The target is PhnF, a bacterial transcriptional regulator of phosphonate metabolism. Its binding site spans several strands and the helices and loops beside them, mixing hydrophobic patches with charged side chains.

Target sequence: MQLYMDIAKQLEQEVQSQFKVGEFLPSESRLADRFDVNRHTVRRAIDELVFCGLIERQQGRGNQVIRQPYAYPLNQGAHFTHNLTKQGYMPRCEVLSRQLISASEHLAKVLNIKLNAQVIKLTTLRVIDGLPCSLIEHFLPNTEWWGPLQHFESGSLHQYIHQQLDTDLTRQSTKLRSRMPNRQERKQLKLSENIPLIIFRTVNVASQTNQVMEYSCSYTRSDMIEIVLEH

The starting design is a 77-residue minibinder with two helices: NPYAPILARLVRQMSAVLLEMAAIRERVYASDDEAERARLFARYRELRAELSALEEQFQYYFDLWQAEEERQRRRRS

Modelled complex:
């Protein structure tokens, strides 16, 4: 039996690919039969889609698609992580995991690579004064870096890339969002439920070529933003 | 950097909105009253719009903060 979150995720993908704005989803009864779950579970899944603004409940008419779930504007900015290092603040980065993954449609577009191309996913934890402050996912399209990155355990990733991989990164853009943390993020950042996250999504390019070399997603605890911005 | 206090204030405002939104989610999940649920969804939609406006303000001042950091870095070099 699927959890309501799994159902919500699948319905979101179907809204993206199979529905137009203005169309109605199948009835909750039909969805409950399809997913082999009770009506309450489908209602909770639909509630999630209403919360994120994809669906609106129309009394007596059903669940109407009001927005499709995909588009990000990208703008130029400066190096967030690089600025912390340059200001003499030495935040410790700890590597939590390293993976080779296949690029999703979104990731392929952001990195300017083919769908399903291999991408390095490096997950790090940024620590300032012994406190975890940011969880960072680094998506790196140059798979030749896989071997050398097995030796990066801590410190500044961008400094490592500069010194060991002879690549100087410049920030092309950062987009900001905010939300409450999920369970995994609370665990990894040692948060209470009531500490929101500021999310920075950054595209970095090689300075010489303007080739996209990193897409990063930083999940930063909101109560440490002043420290991060001042240093 | 003169923009850091503005960004800090915006984060506090965003955090307050997010906490109210989280409380509304819990009330919706606890309610079987469709009229109450409709009012809660309407309030949530208002808060989501307010959050989006705050995020746009944060983005604006973050870009200014970053430009000022680069300017100060150039003067120190």
């Amino acid at each position: 039996m699927q959890l309501y979150m799994d159902i919500a995720k699948q319905l979101e993908q179907e809204v993206q690919s199979q529905f137009k704005v203005g169309e109605f989803l199948p009835s909750e009864s039909r969805l409950a039969d399809r997913f082999d779950v009770n009506r309450h579970t489908v209602r909770r899944a639909i509630d999630e889609l209403v919360f994120c603004g994809l669906i609106e409940r129309q009394q007596g008419r059903g669940n109407q698609v009001i927005r499709q779930p995909y588009a990000y504007p990208l703008n130029q900015g400066a190096h967030f992580t690089h600025n912390l290092t340059k200001q003499g603040y030495m935040p410790r980065c700890e590597v939590l995991s390293r993976q080779l993954i296949s690029a999703s449609e979104h990731l392929a577009k952001v990195l300017n690579i083919k769908l399903n191309a291999q991408v390095i996913k490096l997950t790090t934890l940024r620590v300032i004064d012994g406190l975890p402050c940011s969880l960072i996912e680094h998506f790196l399209p140059n798979t030749e870096w896989w071997g050398p990155l097995q030796h990066f355990e801590s410190g500044s990733l961008h400094q490592y890339i500069h010194q060991q991989l002879d690549t100087d990164l410049t920030r092309q853009s950062t987009k900001l969002r905010s939300r409450m943390p999920n369970r995994q993020e609370r665990k990894q950042l040692k948060l209470s439920e009531n500490i929101p996250l500021i999310i920075f999504r950054t595209v970095n390019v090689a300075s010489q070529t303007n080739q996209v070399m990193e897409y990063s997603c930083s999940y930063t605890r909101s109560d440490m933003i002043e420290i991060v911005l001042e240093h | 950097n003169p923009y850091a206090p503005i960004l800090a204030r915006l984060v506090r405002q965003m955090s307050a909105v997010l906490l109210e939104m989280a409380a509304i989610r819990e009330r919706v999940y606890a309610s079987d009253d469709e009229a109450e649920r409709a009012r809660l969804f309407a309030r949530y939609r208002e808060l989501r719009a307010e959050l989006s406006a705050l995020e746009e303000q944060f983005q604006y001042y973050f870009d200014l903060w970053q430009a000022e950091e680069e300017r100060q870095r150039r003067r120190r070099s």

All structures and changes in binding described here are computed from modelled interfaces, not measured. Each candidate makes its substitutions in the binder, starting from the best design so far, and is compared with that design.

## Candidate 1

Q: Leu19 in the binder's first helix rests on target Met180, and Phe41 in the second lies against target Asp47, Val50 and Phe51. What does L19S+F41M do?

A: The candidate is predicted to bind more weakly and is dropped. Ser19 makes no lasting contact, and Met41 reaches only target Asp47. Lost hydrophobic packing at either position could be responsible.

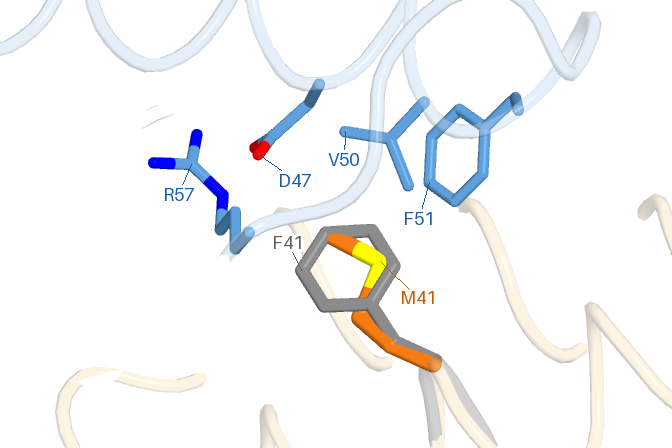
F41M near target Asp47, Val50 and Phe51, with the old side chain gray, the new one orange and target residues blue. Throughout, dashed lines are the polar contacts of just the one model drawn; some don't hold up in repeat predictions, and the text doesn't count them.

## Candidate 2

Q: In the binder's second helix, Gln59 hydrogen-bonds to the backbone of target Thr174 and Leu176, while Glu69 has no regular partner. How does Q59W+E69L fare?

A: The pair is predicted to destabilize the complex and is discarded. No reliable binding arrangement emerges, but bulky tryptophan probably cannot reproduce glutamine's hydrogen bonds to the strand.

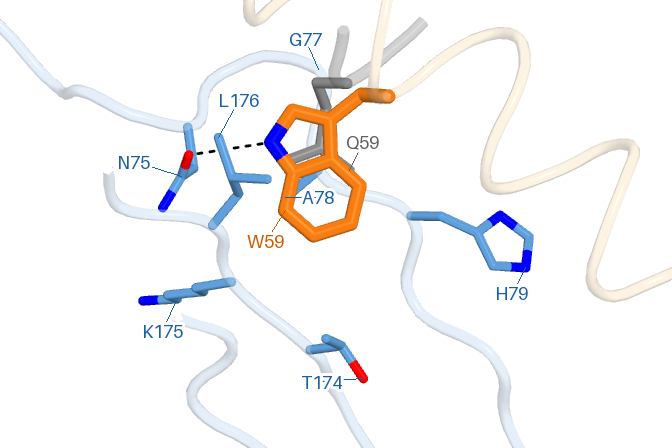
Q59W beside target Thr174, Lys175 and Leu176.

## Candidate 3

Q: Binder Met14 grazes target Ser178 and Ile198, and binder Gln66 just reaches target Phe80 and Arg171. What follows from M14L+Q66F?

A: This design is predicted to bind more tightly, and both substitutions carry forward. Leu14 keeps the same light contacts, while Phe66 settles against target Arg171. An aromatic face against arginine may outweigh the loss of binder Arg48's hydrogen bond to the target Phe51 backbone, though neither substitution is tested alone.

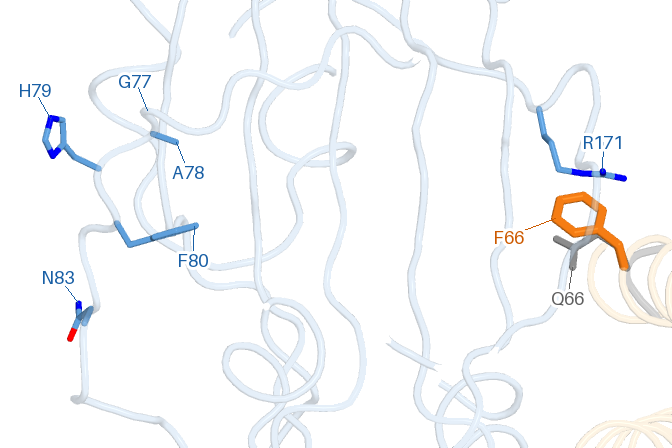
Q66F near target Phe80, Asn83 and Arg171.

## Candidate 4

Q: Binder Ala8 sits against target Glu226. Binder Glu55 contacts target Leu176 and Arg177 and hydrogen-bonds to Ser178's backbone and side chain. What happens with A8R+E55Y?

A: The candidate is predicted to bind far more weakly and is rejected. Its placement is uncertain. Tyrosine may break glutamate's hydrogen bonds, and arginine may not fit alanine's space despite the opposite charge nearby.

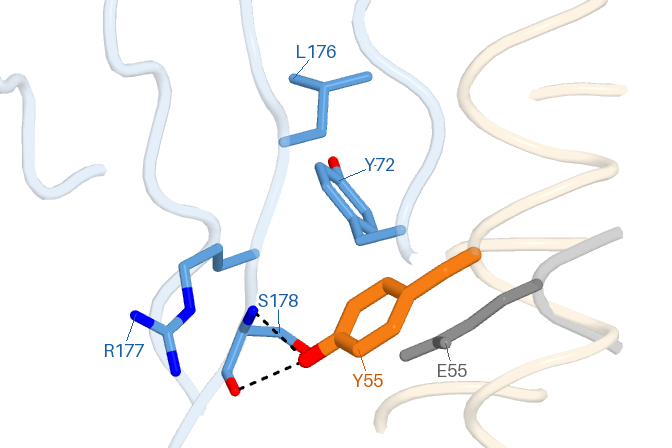
E55Y beside target Leu176, Arg177 and Ser178.

## Candidate 5

Q: Binder Tyr44 touches target Phe51 and hydrogen-bonds to its backbone, while binder Trp65 covers target Leu229. What is the effect of Y44F+W65F?

A: Predicted binding is about the same, and neither is kept. Both phenylalanines preserve the packing, suggesting that the lost tyrosine hydrogen bond contributes little.

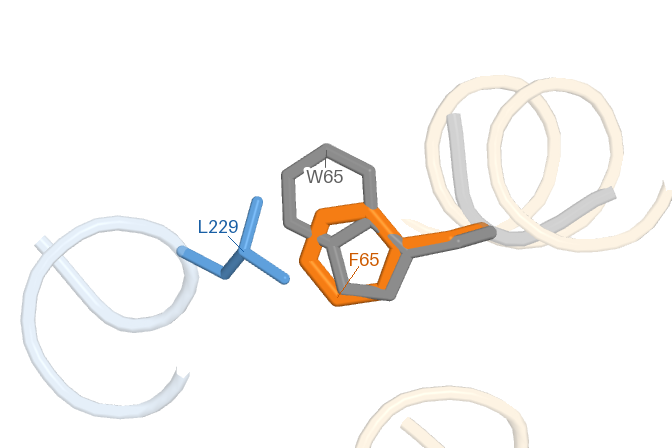
W65F next to target Leu229.

## Candidate 6

Q: Binder Val11 nestles among target Ile198, Ser222 and Ile225, and binder Asp63 brushes target Arg171. How does V11I+D63E compare?

A: The complex is predicted to be about as stable, so the best design so far stands. Ile11 keeps the same partners and Glu63 forms a salt bridge with target Arg171, but binder Leu7 leaves target Leu229. Gain and loss may cancel.

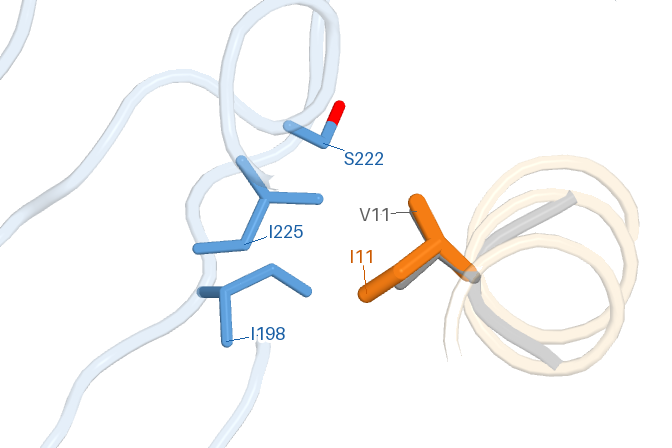
V11I among target Ile198, Ser222 and Ile225, with the old binder laid onto the new pose.

## Candidate 7

Q: Binder Leu19 contacts target Met180, and binder Phe58 lies on target strand residues Leu176 and Phe200. What comes of L19Q+F58A?

A: Together they are predicted to stabilize the complex, and both are kept. Gln19 hydrogen-bonds to the backbone of target Asn194 and rests on Pro196, while Ala58 retains target Leu176. Binder Gln59 gains contact with target Lys175, although binder Ser15 loses a hydrogen bond to target Ser222 and binder Glu55 leaves target Leu176. The new bond to the loop, reduced bulk over the strands, or both may help.

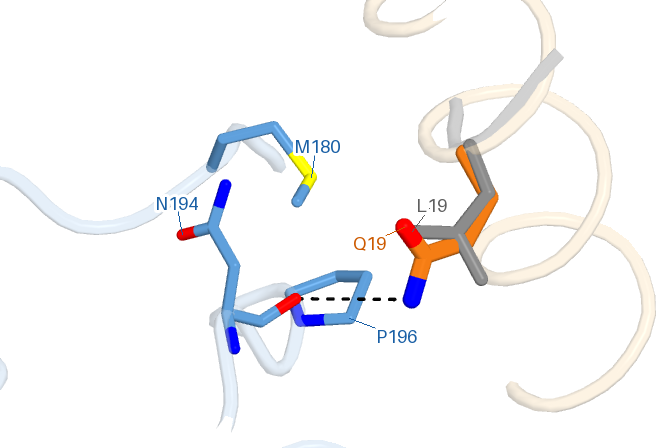
L19Q near target Met180, Asn194 and Pro196.

## Candidate 8

Q: Binder Arg37 forms a salt bridge with target Asp47 but lies close to target Arg43 and Arg57. Binder Phe62 meets target Thr174 and Phe200. What does R37Q+F62V do?

A: The result is predicted to bind more tightly and becomes the best design so far. Gln37 has no persistent contact, and Val62 adds target Leu176 to the earlier partners. Binder Glu55 also regains Leu176, and binder Phe66 reaches target Thr174. Less charge repulsion and a closer fit on the strands are both plausible reasons.

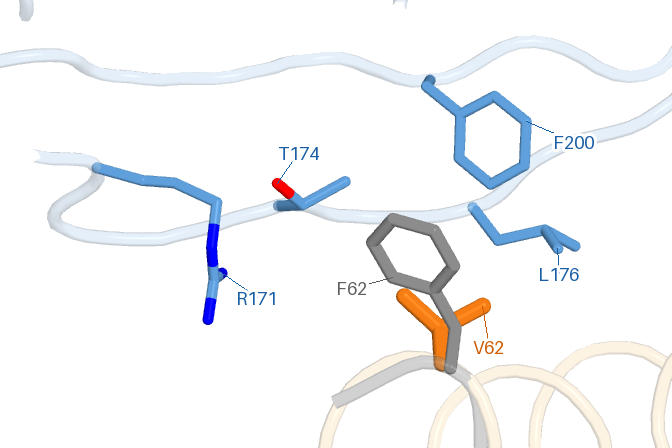
F62V beside target Thr174, Leu176 and Phe200.

## Candidate 9

Q: Gln57 and Gln72, in the binder's second helix, make no sustained contact with the target. How does Q57E+Q72E fare?

A: Predicted binding is essentially unchanged, and the pair is left behind. Neither glutamate engages the target, which probably explains why the added charge matters little.

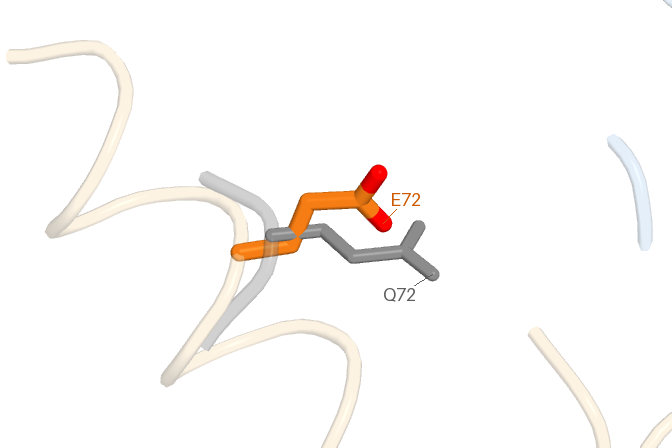
Q72E, with the old binder laid onto the new pose and no target residue close enough to draw.

## Candidate 10

Q: In the binder's first helix, Leu7 touches target Leu229, and Leu18 fits against target Ser178, Arg179 and Pro196. What follows from L7V+L18M?

A: These substitutions are predicted to destabilize the complex and are dropped. Both new residues keep their partners, but binder Glu55 loses target Arg177, and binder Val62 loses target Thr174 and Leu176. Altered shapes on one helix may loosen the other's fit.

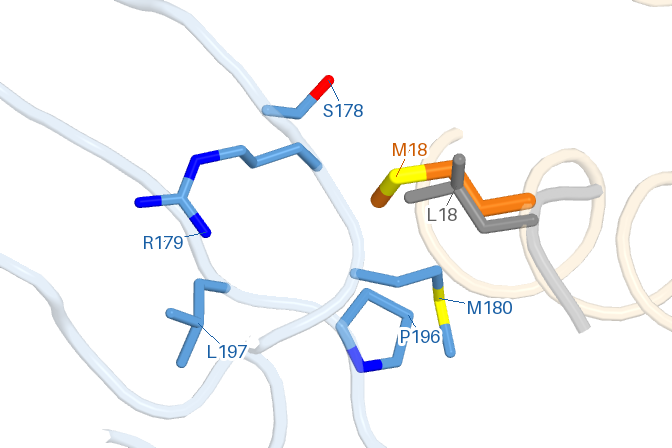
L18M near target Ser178, Arg179 and Pro196.

## Candidate 11

Q: Binder Leu7 rests on target Leu229, while binder Arg25 forms a salt bridge with target Glu48 and leans on Phe51. What happens with L7I+R25H?

A: The candidate is predicted to bind about as tightly and is not adopted. Ile7 holds target Leu229, but His25 disengages and the binder shifts. Binder Val28 loses target Phe51, and binder Tyr29 loses its packing on target Arg44 and its hydrogen bond to Glu48. The contacts do not explain why this costs so little.

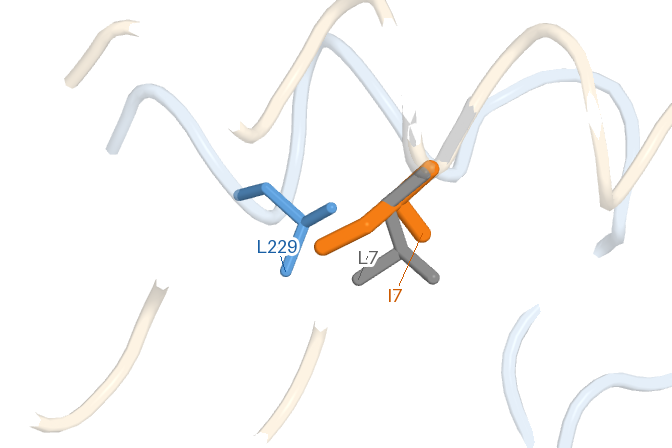
L7I next to target Leu229, with the old binder laid onto the new pose.

## Candidate 12

Q: Binder Pro5 has no regular partner, and binder Arg25 engages target Glu48 and Phe51. What is the effect of P5R+R25N?

A: Predicted stability stays level, and neither is retained. Arg5 skims target Ala78, Glu226 and Glu230, while Asn25 makes no lasting contact. The binder shifts again, with the same losses at its Val28 and Tyr29, suggesting that the Arg25 salt bridge is dispensable.

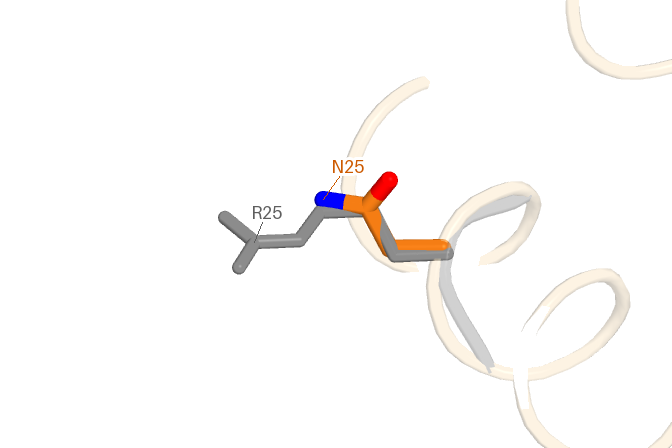
R25N, with the old binder laid onto the new pose and no target residue near enough to draw.

## Candidate 13

Q: Binder Tyr29 lies against target Arg44 and Phe51, hydrogen-bonding to Glu48 and the Arg44 backbone. Binder Arg76 has no consistent partner. How does Y29W+R76Y compare?

A: Little changes in predicted binding, so the best design so far remains. Trp29 keeps only the packing on target Arg44, Tyr76 stays free, and binder Val62 loses target Phe200. Tyr29's hydrogen bonds appear not to be essential.

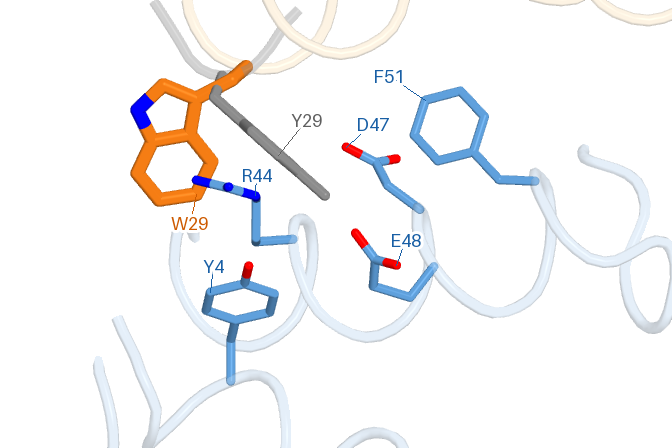
Y29W near target Arg44, Glu48 and Phe51.

## Candidate 14

Q: Binder Leu14 lightly touches target Leu176, Ser178 and Ile198, while binder Ala30 has no stable contact. What does L14E+A30T do?

A: The pair is predicted to destabilize the complex greatly and is discarded. No dependable arrangement is found. A likely cause is the cost of burying glutamate's charge beside hydrophobic strand residues, though Thr30 could contribute.

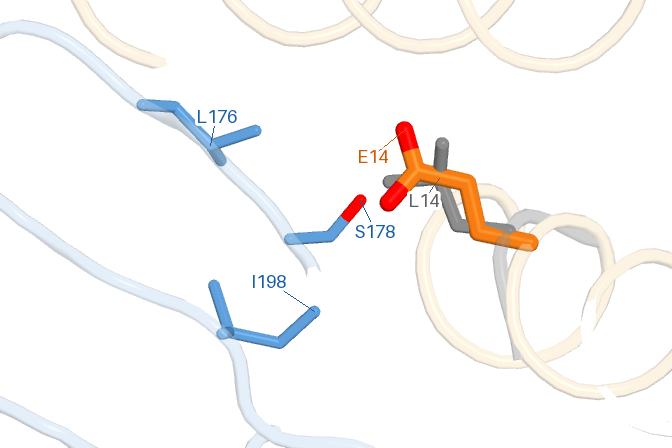
L14E near target Leu176, Ser178 and Ile198, with the variant laid onto the earlier design's pose.

## Candidate 15

Q: Binder Tyr29 engages target Arg44, Glu48 and Phe51, and binder Val62 sits on target Thr174, Leu176 and Phe200. What comes of Y29E+V62R?

A: This candidate is predicted to bind far more weakly and is rejected. Its contacts cannot be assigned reliably. Glu29 may be repelled by target Asp47 and Glu48, and Arg62 may push a bulky charge into a largely hydrophobic patch.

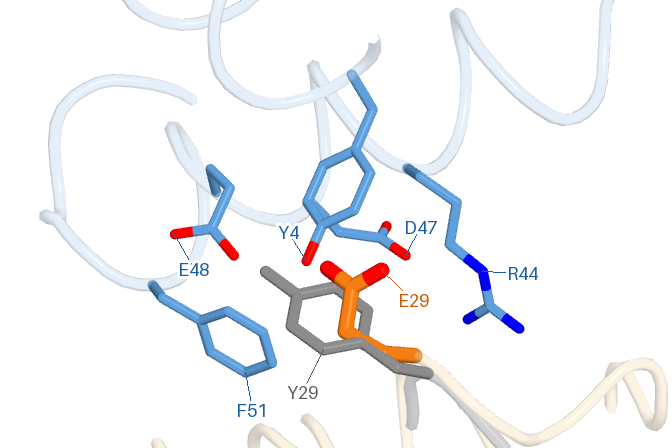
Y29E near target Arg44, Asp47, Glu48 and Phe51, with the variant laid onto the earlier design's pose.

## The final design

The best design overall is candidate 8, carrying M14L+L19Q+R37Q+F58A+F62V+Q66F. It is predicted to bind far more tightly than the start, with a confidently modelled interface.

Final sequence: NPYAPILARLVRQLSAVLQEMAAIRERVYASDDEAEQARLFARYRELRAELSALEEQAQYYVDLWFAEEERQRRRRS

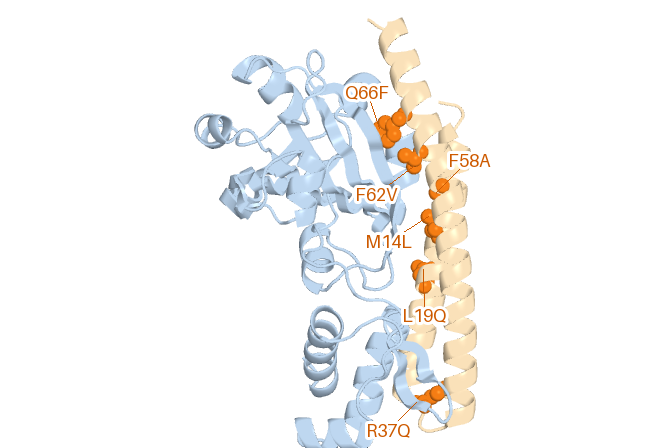
The final complex, with the target pale blue, the binder pale orange and side chains that differ from the start as orange spheres.

## What the target wants

Over the target's strands, the predictions favor nonpolar binder residues: Val11, Leu14 and Leu18 on one helix, and compact Ala58 and Val62 on the other, with aromatic Phe66 against target Arg171. Binder Gln19, Glu55 and Gln59 supply hydrogen bonds to the target's backbone. On the flanks, binder Leu7 and Trp65 cover target Leu229, while the rings of binder Phe41 and Tyr44 meet target Phe51. A neutral residue at binder position 37 appears to suit the nearby target arginines, and position 25 tolerates change.

Because substitutions come in pairs, individual effects remain inferences. With that caution, the predictions argue against reducing packing at binder position 41, placing large aromatics at 55 or 59, and putting charge at 14 or 62 or an acid at 29.